# Side-chain recognition between a nanobody and a PPC domain

The target is a PPC domain-containing protein from the Bacillus cereus group, possibly a single domain of it: MRGSLLGDDSLDVYKFTVAEPRNLHIAVQNENKIGMTWVLHHESDLQQYVAYGKEQGDSIIESYQAKPGTYYLYVYKYTNQNGTYQLSIN

The starting binder is a nanobody of 119 residues: QLQLVESGGGLVQPGGSLRLSCEASGFNFEFLVMYWYRQAPGKQRELVAFISMAGRTGYADSVKGRFTISRDNAKNTVYLQMNSLRPEDTAIYYCVTTVVIRGGLVEYWGKGTPVTVSS

Structure prediction before any mutation:
């Protein structure tokens, strides 16, 4: 999946469902080297993150042992830069 | 409830140093991108420095080489080491973070700690 964070668009939201316990591999490729990150919520608590992306070069990656339910992945910029990214959830 | 409490401000002579601290509570600190902002009287707030969850840092041009942001996740604390202070650094310094709450970005600001650089 391809996304962008431009101007006042500081946050992209992705919703998905996990049917059975599994390991999730979430990767964001930071195509313009901007200050960006991602965090993951489970539907059971929309105020605390269950995971966040760790930087490895231009990639922002984490594996997470997911319980079943609906997840919200938030990709956002923490600086005033603009950029695009590639998202994979495997 | 996320709360941010700054300390370490005060009066200092030009060329001196101060270390500001900000303790965060009510959120998992390792998940926070932390910022220092400042506001001088009659001026707009300006970003001074940031530190990401991964420890990536950035600085305003006016403080680069003089100020250092750091974090200690075990103490839920972010620091701003301010060296070679100048009268134009006089401002109220604020600890700031943004978090995702209920599907949106929410800013949290501390009450600020005043810094005065004067002879």
């Amino acid at each position: 999946m391809r996304g962008s964070l431009l101007g006042d668009d500081s946050l992209d939201v992705y919703k998905f469902t996990v049917a059975e316990p599994r390991n999730l591999h979430i990767a964001v490729q930071n195509e313009n080297k901007i200050g960006m990150t991602w965090v993951l919520h489970h539907e059971s608590d929309l105020q605390q993150y269950v995971a966040y992306g760790k930087e490895q070069g231009d990639s922002i990656i984490e594996s997470y042992q997911a319980k079943p339910g609906t997840y919200y992945l938030y990709v956002y910029k923490y600086t005033n830069q603009n950029g695009t990214y590639q998202l994979s959830i495997n | 409830q996320l709360q941010l409490v700054e300390s370490g401000g005060g009066l200092v002579q030009p060329g001196g140093s101060l270390r500001l601290s900000c303790e965060a509570s009510g959120f998992n600190f390792e998940f926070l991108v932390m910022y220092w902002y400042r506001q001088a009287p009659g001026k707009q707030r300006e970003l001074v420095a940031f530190i990401s969850m991964a420890g990536r840092t950035g600085y305003a041009d006016s403080v680069k080489g003089r100020f250092t942001i750091s974090r200690d996740n075990a103490k839920n604390t972010v620091y701003l080491q301010m060296n070679s202070l100048r009268p134009e650094d006089t401002a109220i310094y604020y600890c700031v973070t943004t978090v995702v709450i209920r599907g949106g970005l929410v800013e949290y600001w501390g009450k600020g700690t005043p810094v005065t650089v004067s002879s």

The site is a set of strands and loops rich in tyrosine. The binder's first recognition loop, CDR1, lies against target Tyr49 and Tyr52 and joins CDR2 around target Tyr78. CDR2 also reaches target Glu55, while CDR3 covers a patch that includes target Leu11, Val39, Tyr74 and Tyr76.

Residues are numbered sequentially along each chain, without an antibody numbering scheme. All structures and binding effects here come from calculation rather than experiment. Each step compares one binder mutation with the baseline, the best design up to that point.

## Step 1: E30F

Binder Glu30, in CDR1, rests against target Tyr52. Replacing it with phenylalanine leaves predicted binding about the same, and the baseline stands. The new ring only grazes Tyr52, which suggests that an aromatic side chain gains little from a nearby tyrosine unless the two can pack closely.

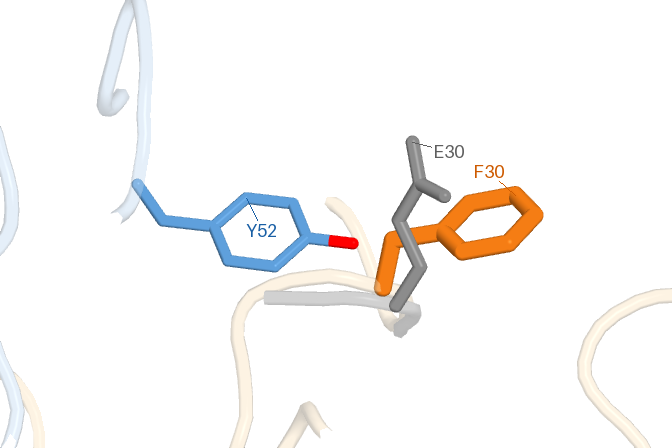
The E30F mutation, with the old side chain in gray, the new one in orange and target Tyr52 in blue. Dashes in these pictures mark polar contacts in a single prediction; only those that persist from model to model count as bonds in the text.

## Step 2: V100E

Binder Val100, in CDR3, sits among target Val39, Tyr49, Tyr74 and Tyr76, and its backbone hydrogen-bonds to Tyr49. With glutamate here, predicted binding is weaker, so valine stays. No reliable bound structure emerges, but a longer, charged side chain is probably ill suited to these largely nonpolar surroundings.

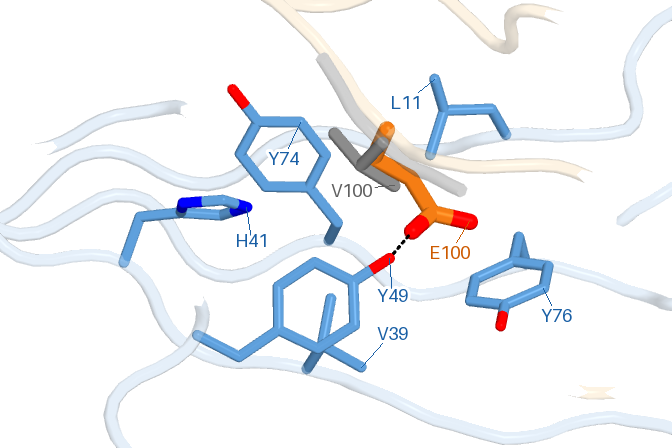
V100E among target Leu11, Val39, His41, Tyr49, Tyr74 and Tyr76.

## Step 3: F31L

Leucine replaces binder Phe31, a CDR1 residue lying against target Tyr49 and Tyr52. The calculation shows no clear preference, and phenylalanine is retained. Leucine reaches the same tyrosines, so nonpolar bulk may matter more here than an aromatic ring.

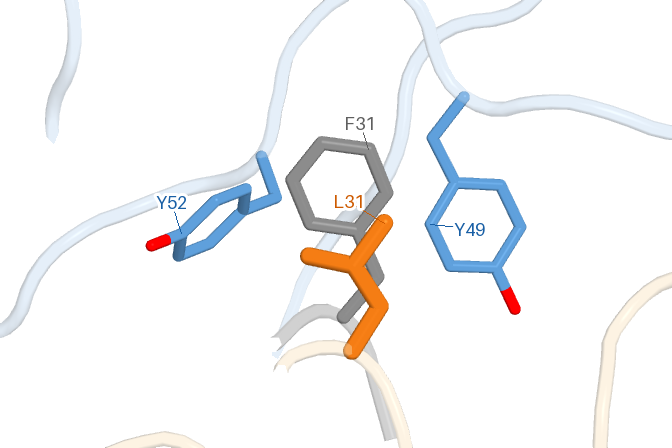
F31L beside target Tyr49 and Tyr52.

## Step 4: V33A

Binder Val33, in CDR1, contacts target Tyr78. Shortening it to alanine is disfavored by the calculation, and the mutation is dropped. The variant cannot be placed on the target with confidence. Valine's branched side chain likely fills space beside the tyrosine that a lone methyl group leaves empty.

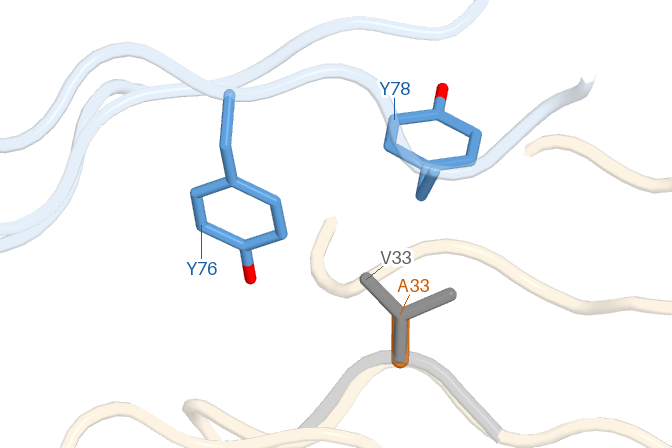
V33A laid onto the baseline's pose, with target Tyr76 and Tyr78.

## Step 5: V100L

Leucine takes the place of binder Val100, amid target Val39, Tyr49, Tyr74 and Tyr76. Predicted binding is weaker, and the baseline keeps valine. The bound arrangement is uncertain, but since leucine is also nonpolar, shape is the likely problem: it is longer and branches farther from the backbone.

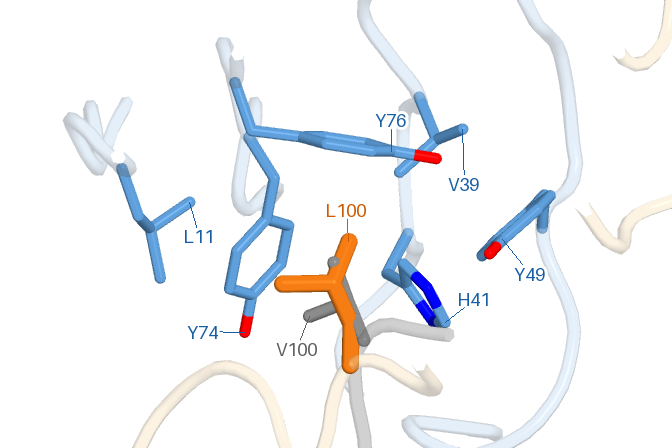
V100L with target Leu11, Val39, His41, Tyr49, Tyr74 and Tyr76.

## Step 6: M53S

Binder Met53, in CDR2, leans on target Thr37 and Tyr52. A change to serine has little effect on predicted binding and is not carried forward. Serine finds no steady partner, binder Phe27 and Val100 lose their packing against target Tyr49, and the Val100 backbone loses its hydrogen bond there. The contacts do not explain why these losses cost so little.

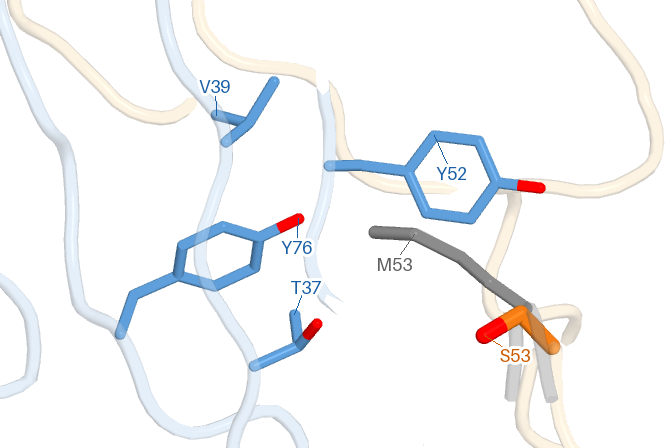
M53S near target Thr37, Val39, Tyr52 and Tyr76.

## Step 7: V100W

Tryptophan replaces binder Val100, which nestles against target Val39 and the adjacent tyrosines. The calculation disfavors it, leaving the baseline unchanged. No dependable complex is predicted, and the large indole ring plausibly lacks room. Together with glutamate and leucine, it points to a site that suits a compact, nonpolar side chain.

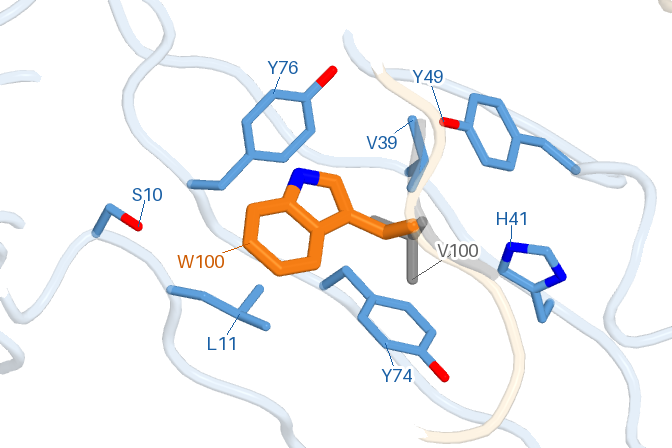
V100W amid target Ser10, Leu11, Val39, His41, Tyr49, Tyr74 and Tyr76.

## Step 8: F50S

Binder Phe50, in CDR2, covers target Tyr78 and Thr79. Substituting serine makes predicted binding weaker, so phenylalanine remains. The variant's contacts cannot be assigned reliably, but a small polar group presumably cannot replace the broad surface that the ring offers Tyr78.

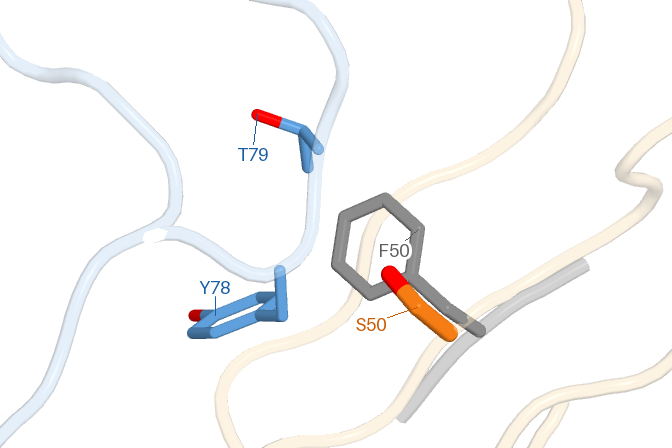
F50S next to target Tyr78 and Thr79.

## Step 9: N28S

Binder Asn28, in CDR1, only brushes target Gln48. Predicted binding with serine is essentially unchanged, and asparagine is kept. Serine makes the same glancing contact, so neither side chain appears to contribute much in this baseline.

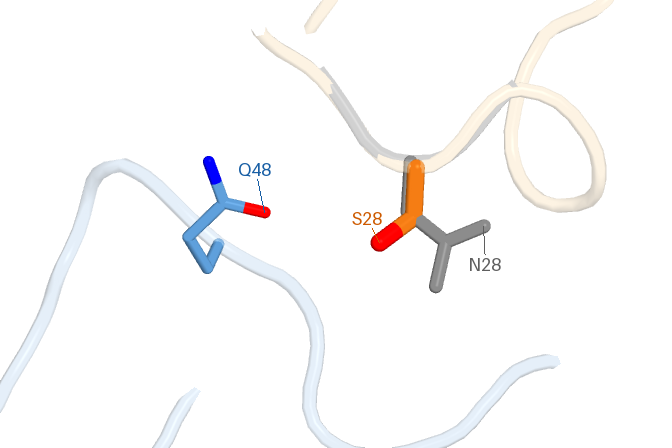
N28S alongside target Gln48.

## Step 10: R56L

Binder Arg56, in CDR2, forms a salt bridge with target Glu55. Leucine in its place is disfavored by the calculation and set aside. Although the resulting pose is uncertain, leucine has no charge or side-chain hydrogen-bond donor to offer a carboxylate, making the lost salt bridge a likely cause.

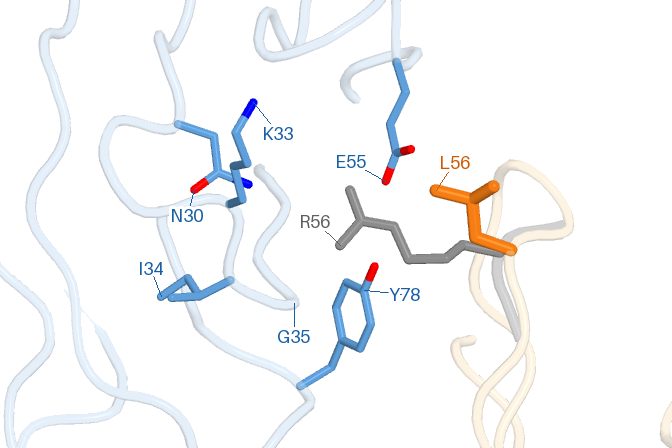
R56L laid onto the baseline's pose, with target Asn30, Lys33, Ile34, Gly35, Glu55 and Tyr78.

## Step 11: S52M

Methionine replaces binder Ser52, a CDR2 residue tucked against target Tyr78. The result is weaker predicted binding, and serine stays. The calculation settles on no trustworthy pose. With binder Val33 and Phe50 already around that tyrosine, there may be room only for a small side chain.

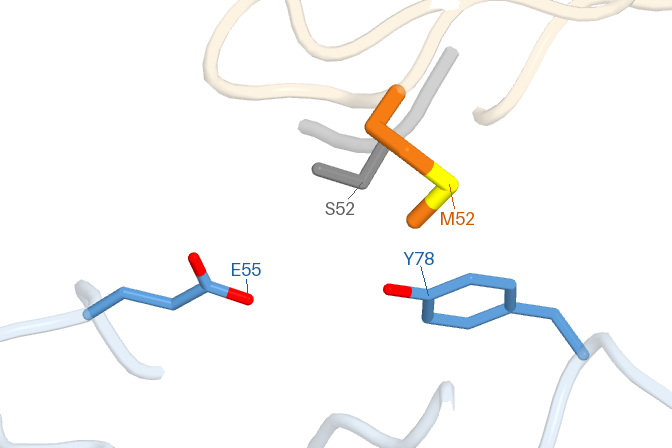
S52M near target Glu55 and Tyr78.

## Step 12: I101R

Binder Ile101, in CDR3, makes only marginal contact with target Leu46 and Gln47. With arginine, predicted binding is stronger, and I101R enters the baseline. Arg101 hydrogen-bonds to Gln47, while binder Tyr35 loses its packing against target Tyr78. The long, polar side chain probably helps by engaging a partner to which isoleucine's side chain cannot hydrogen-bond.

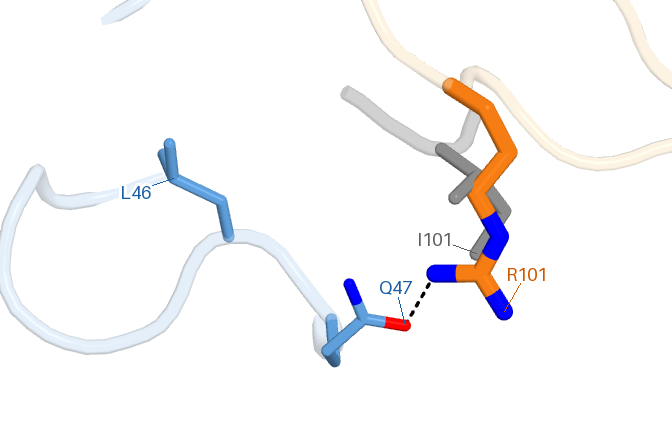
I101R beside target Leu46 and Gln47.

## Step 13: L105I

In the new baseline, binder Leu105 of CDR3 rests on target Tyr76. Its isomer isoleucine is favored by the calculation and is carried forward with I101R.

Ile105 lies against target Ser10 and Leu11 instead. Elsewhere, binder Phe31 gains contact with target Ala51, and binder Arg102 packs against target Tyr72 while its backbone hydrogen-bonds to target Tyr74. Moving the branch point may let CDR3 settle more closely, so the benefit could extend beyond the mutated residue.

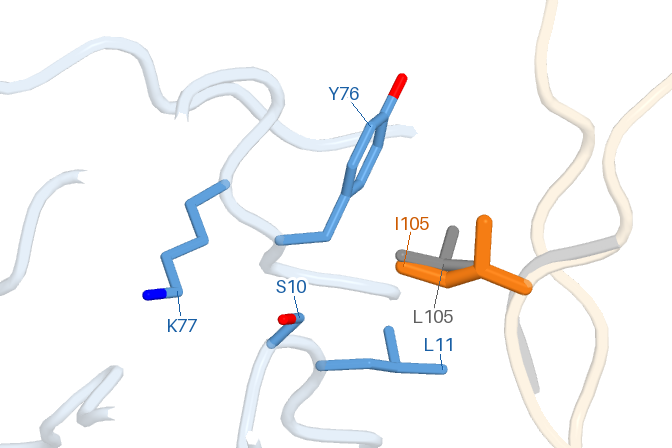
L105I with target Ser10, Leu11, Tyr76 and Lys77.

## Step 14: A54G

Binder Ala54, in CDR2, touches target Glu55. Removing its methyl group to give glycine leaves predicted binding much as it was, and the baseline holds. Glycine has no persistent target contact, and binder Arg102 no longer packs against target Tyr74. The methyl group seems to add little beside the charged glutamate.

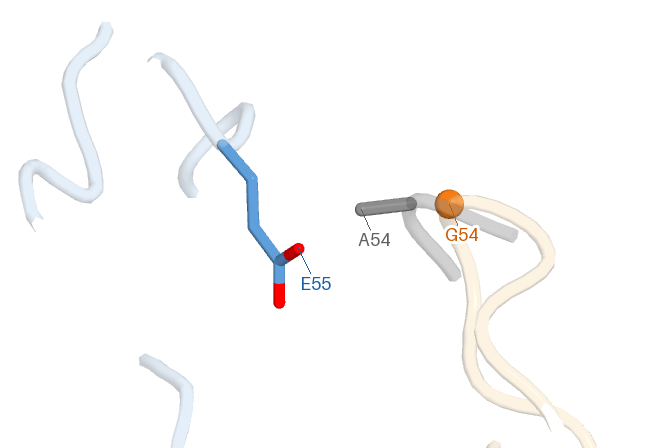
A54G next to target Glu55.

## Step 15: F31M

Binder Phe31 now spans target Tyr49, Val50, Ala51 and Tyr52. Methionine is neither favored nor disfavored by the calculation, and it is not adopted. It keeps the tyrosine contacts but gives up Val50 and Ala51, while binder Val99 gains contact with target Tyr49. As with leucine, a sizable nonpolar side chain appears sufficient.

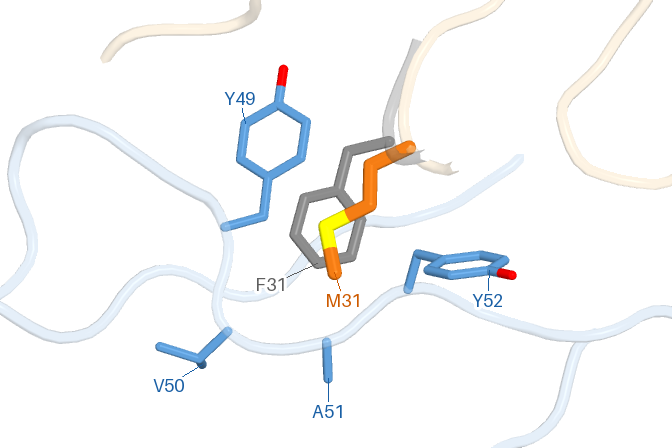
F31M along target Tyr49, Val50, Ala51 and Tyr52.

## Step 16: A54N

Asparagine replaces binder Ala54, which sits against target Glu55. Predicted binding is stronger, and the mutation joins the baseline.

Asn54 hydrogen-bonds to the backbone of target Gly53 and Glu55 and packs against Lys54 and Glu55. Binder Phe27 also gains contact with target Gln47, while binder Glu30 loses its packing against target Tyr52. Since alanine and glycine fare alike, the gain probably comes from the amide pairing with backbone groups that neither can satisfy.

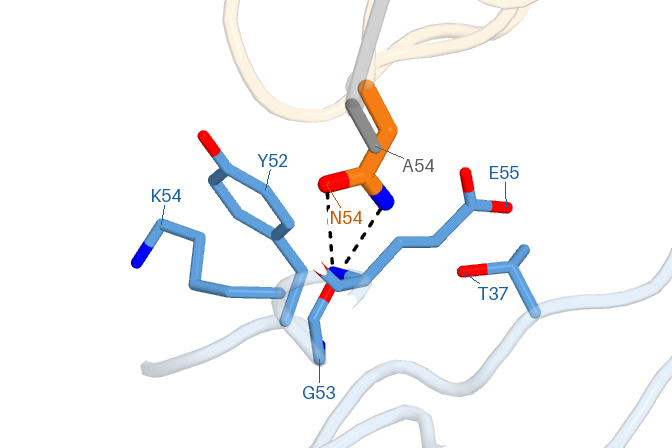
A54N with target Thr37, Tyr52, Gly53, Lys54 and Glu55.

## The resulting design

The best design of the series combines A54N, I101R and L105I: QLQLVESGGGLVQPGGSLRLSCEASGFNFEFLVMYWYRQAPGKQRELVAFISMNGRTGYADSVKGRFTISRDNAKNTVYLQMNSLRPEDTAIYYCVTTVVRRGGIVEYWGKGTPVTVSS

Its predicted binding is far stronger than that of the starting nanobody, and its interface is modelled with confidence.

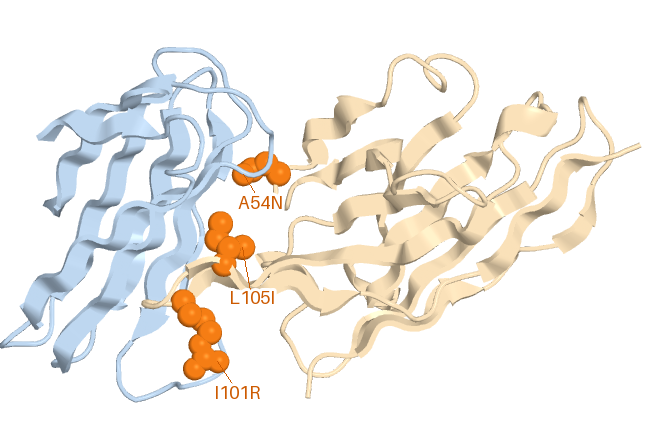
The whole final complex, with the target in pale blue, the binder in pale orange and the side chains that differ from the start as orange spheres.

## What the target wants from a binder

The predictions favor a close fit in two regions. The patch around target Tyr74 and Tyr76 suits a compact, nonpolar valine at binder position 100, where glutamate, leucine and tryptophan are all disfavored. Target Tyr78 is best served by the binder's branched Val33, aromatic Phe50 and small Ser52, with binder Tyr35 hydrogen-bonding to its backbone.

Around these regions, the calculation favors polar side chains that reach a definite partner: binder Arg56 for the charge of target Glu55, binder Asn54 for the nearby target backbone, and binder Arg101 for target Gln47. At binder position 105, it prefers isoleucine, set against target Ser10 and Leu11, to leucine.

Binder positions 28, 30 and 53 tolerate the mutations tried, and position 31 accepts several sizable nonpolar side chains. The changes to avoid, according to the predictions, are adding length or charge at 100, trimming 33 or 50, enlarging 52, and exchanging the salt bridge at 56 for a nonpolar group.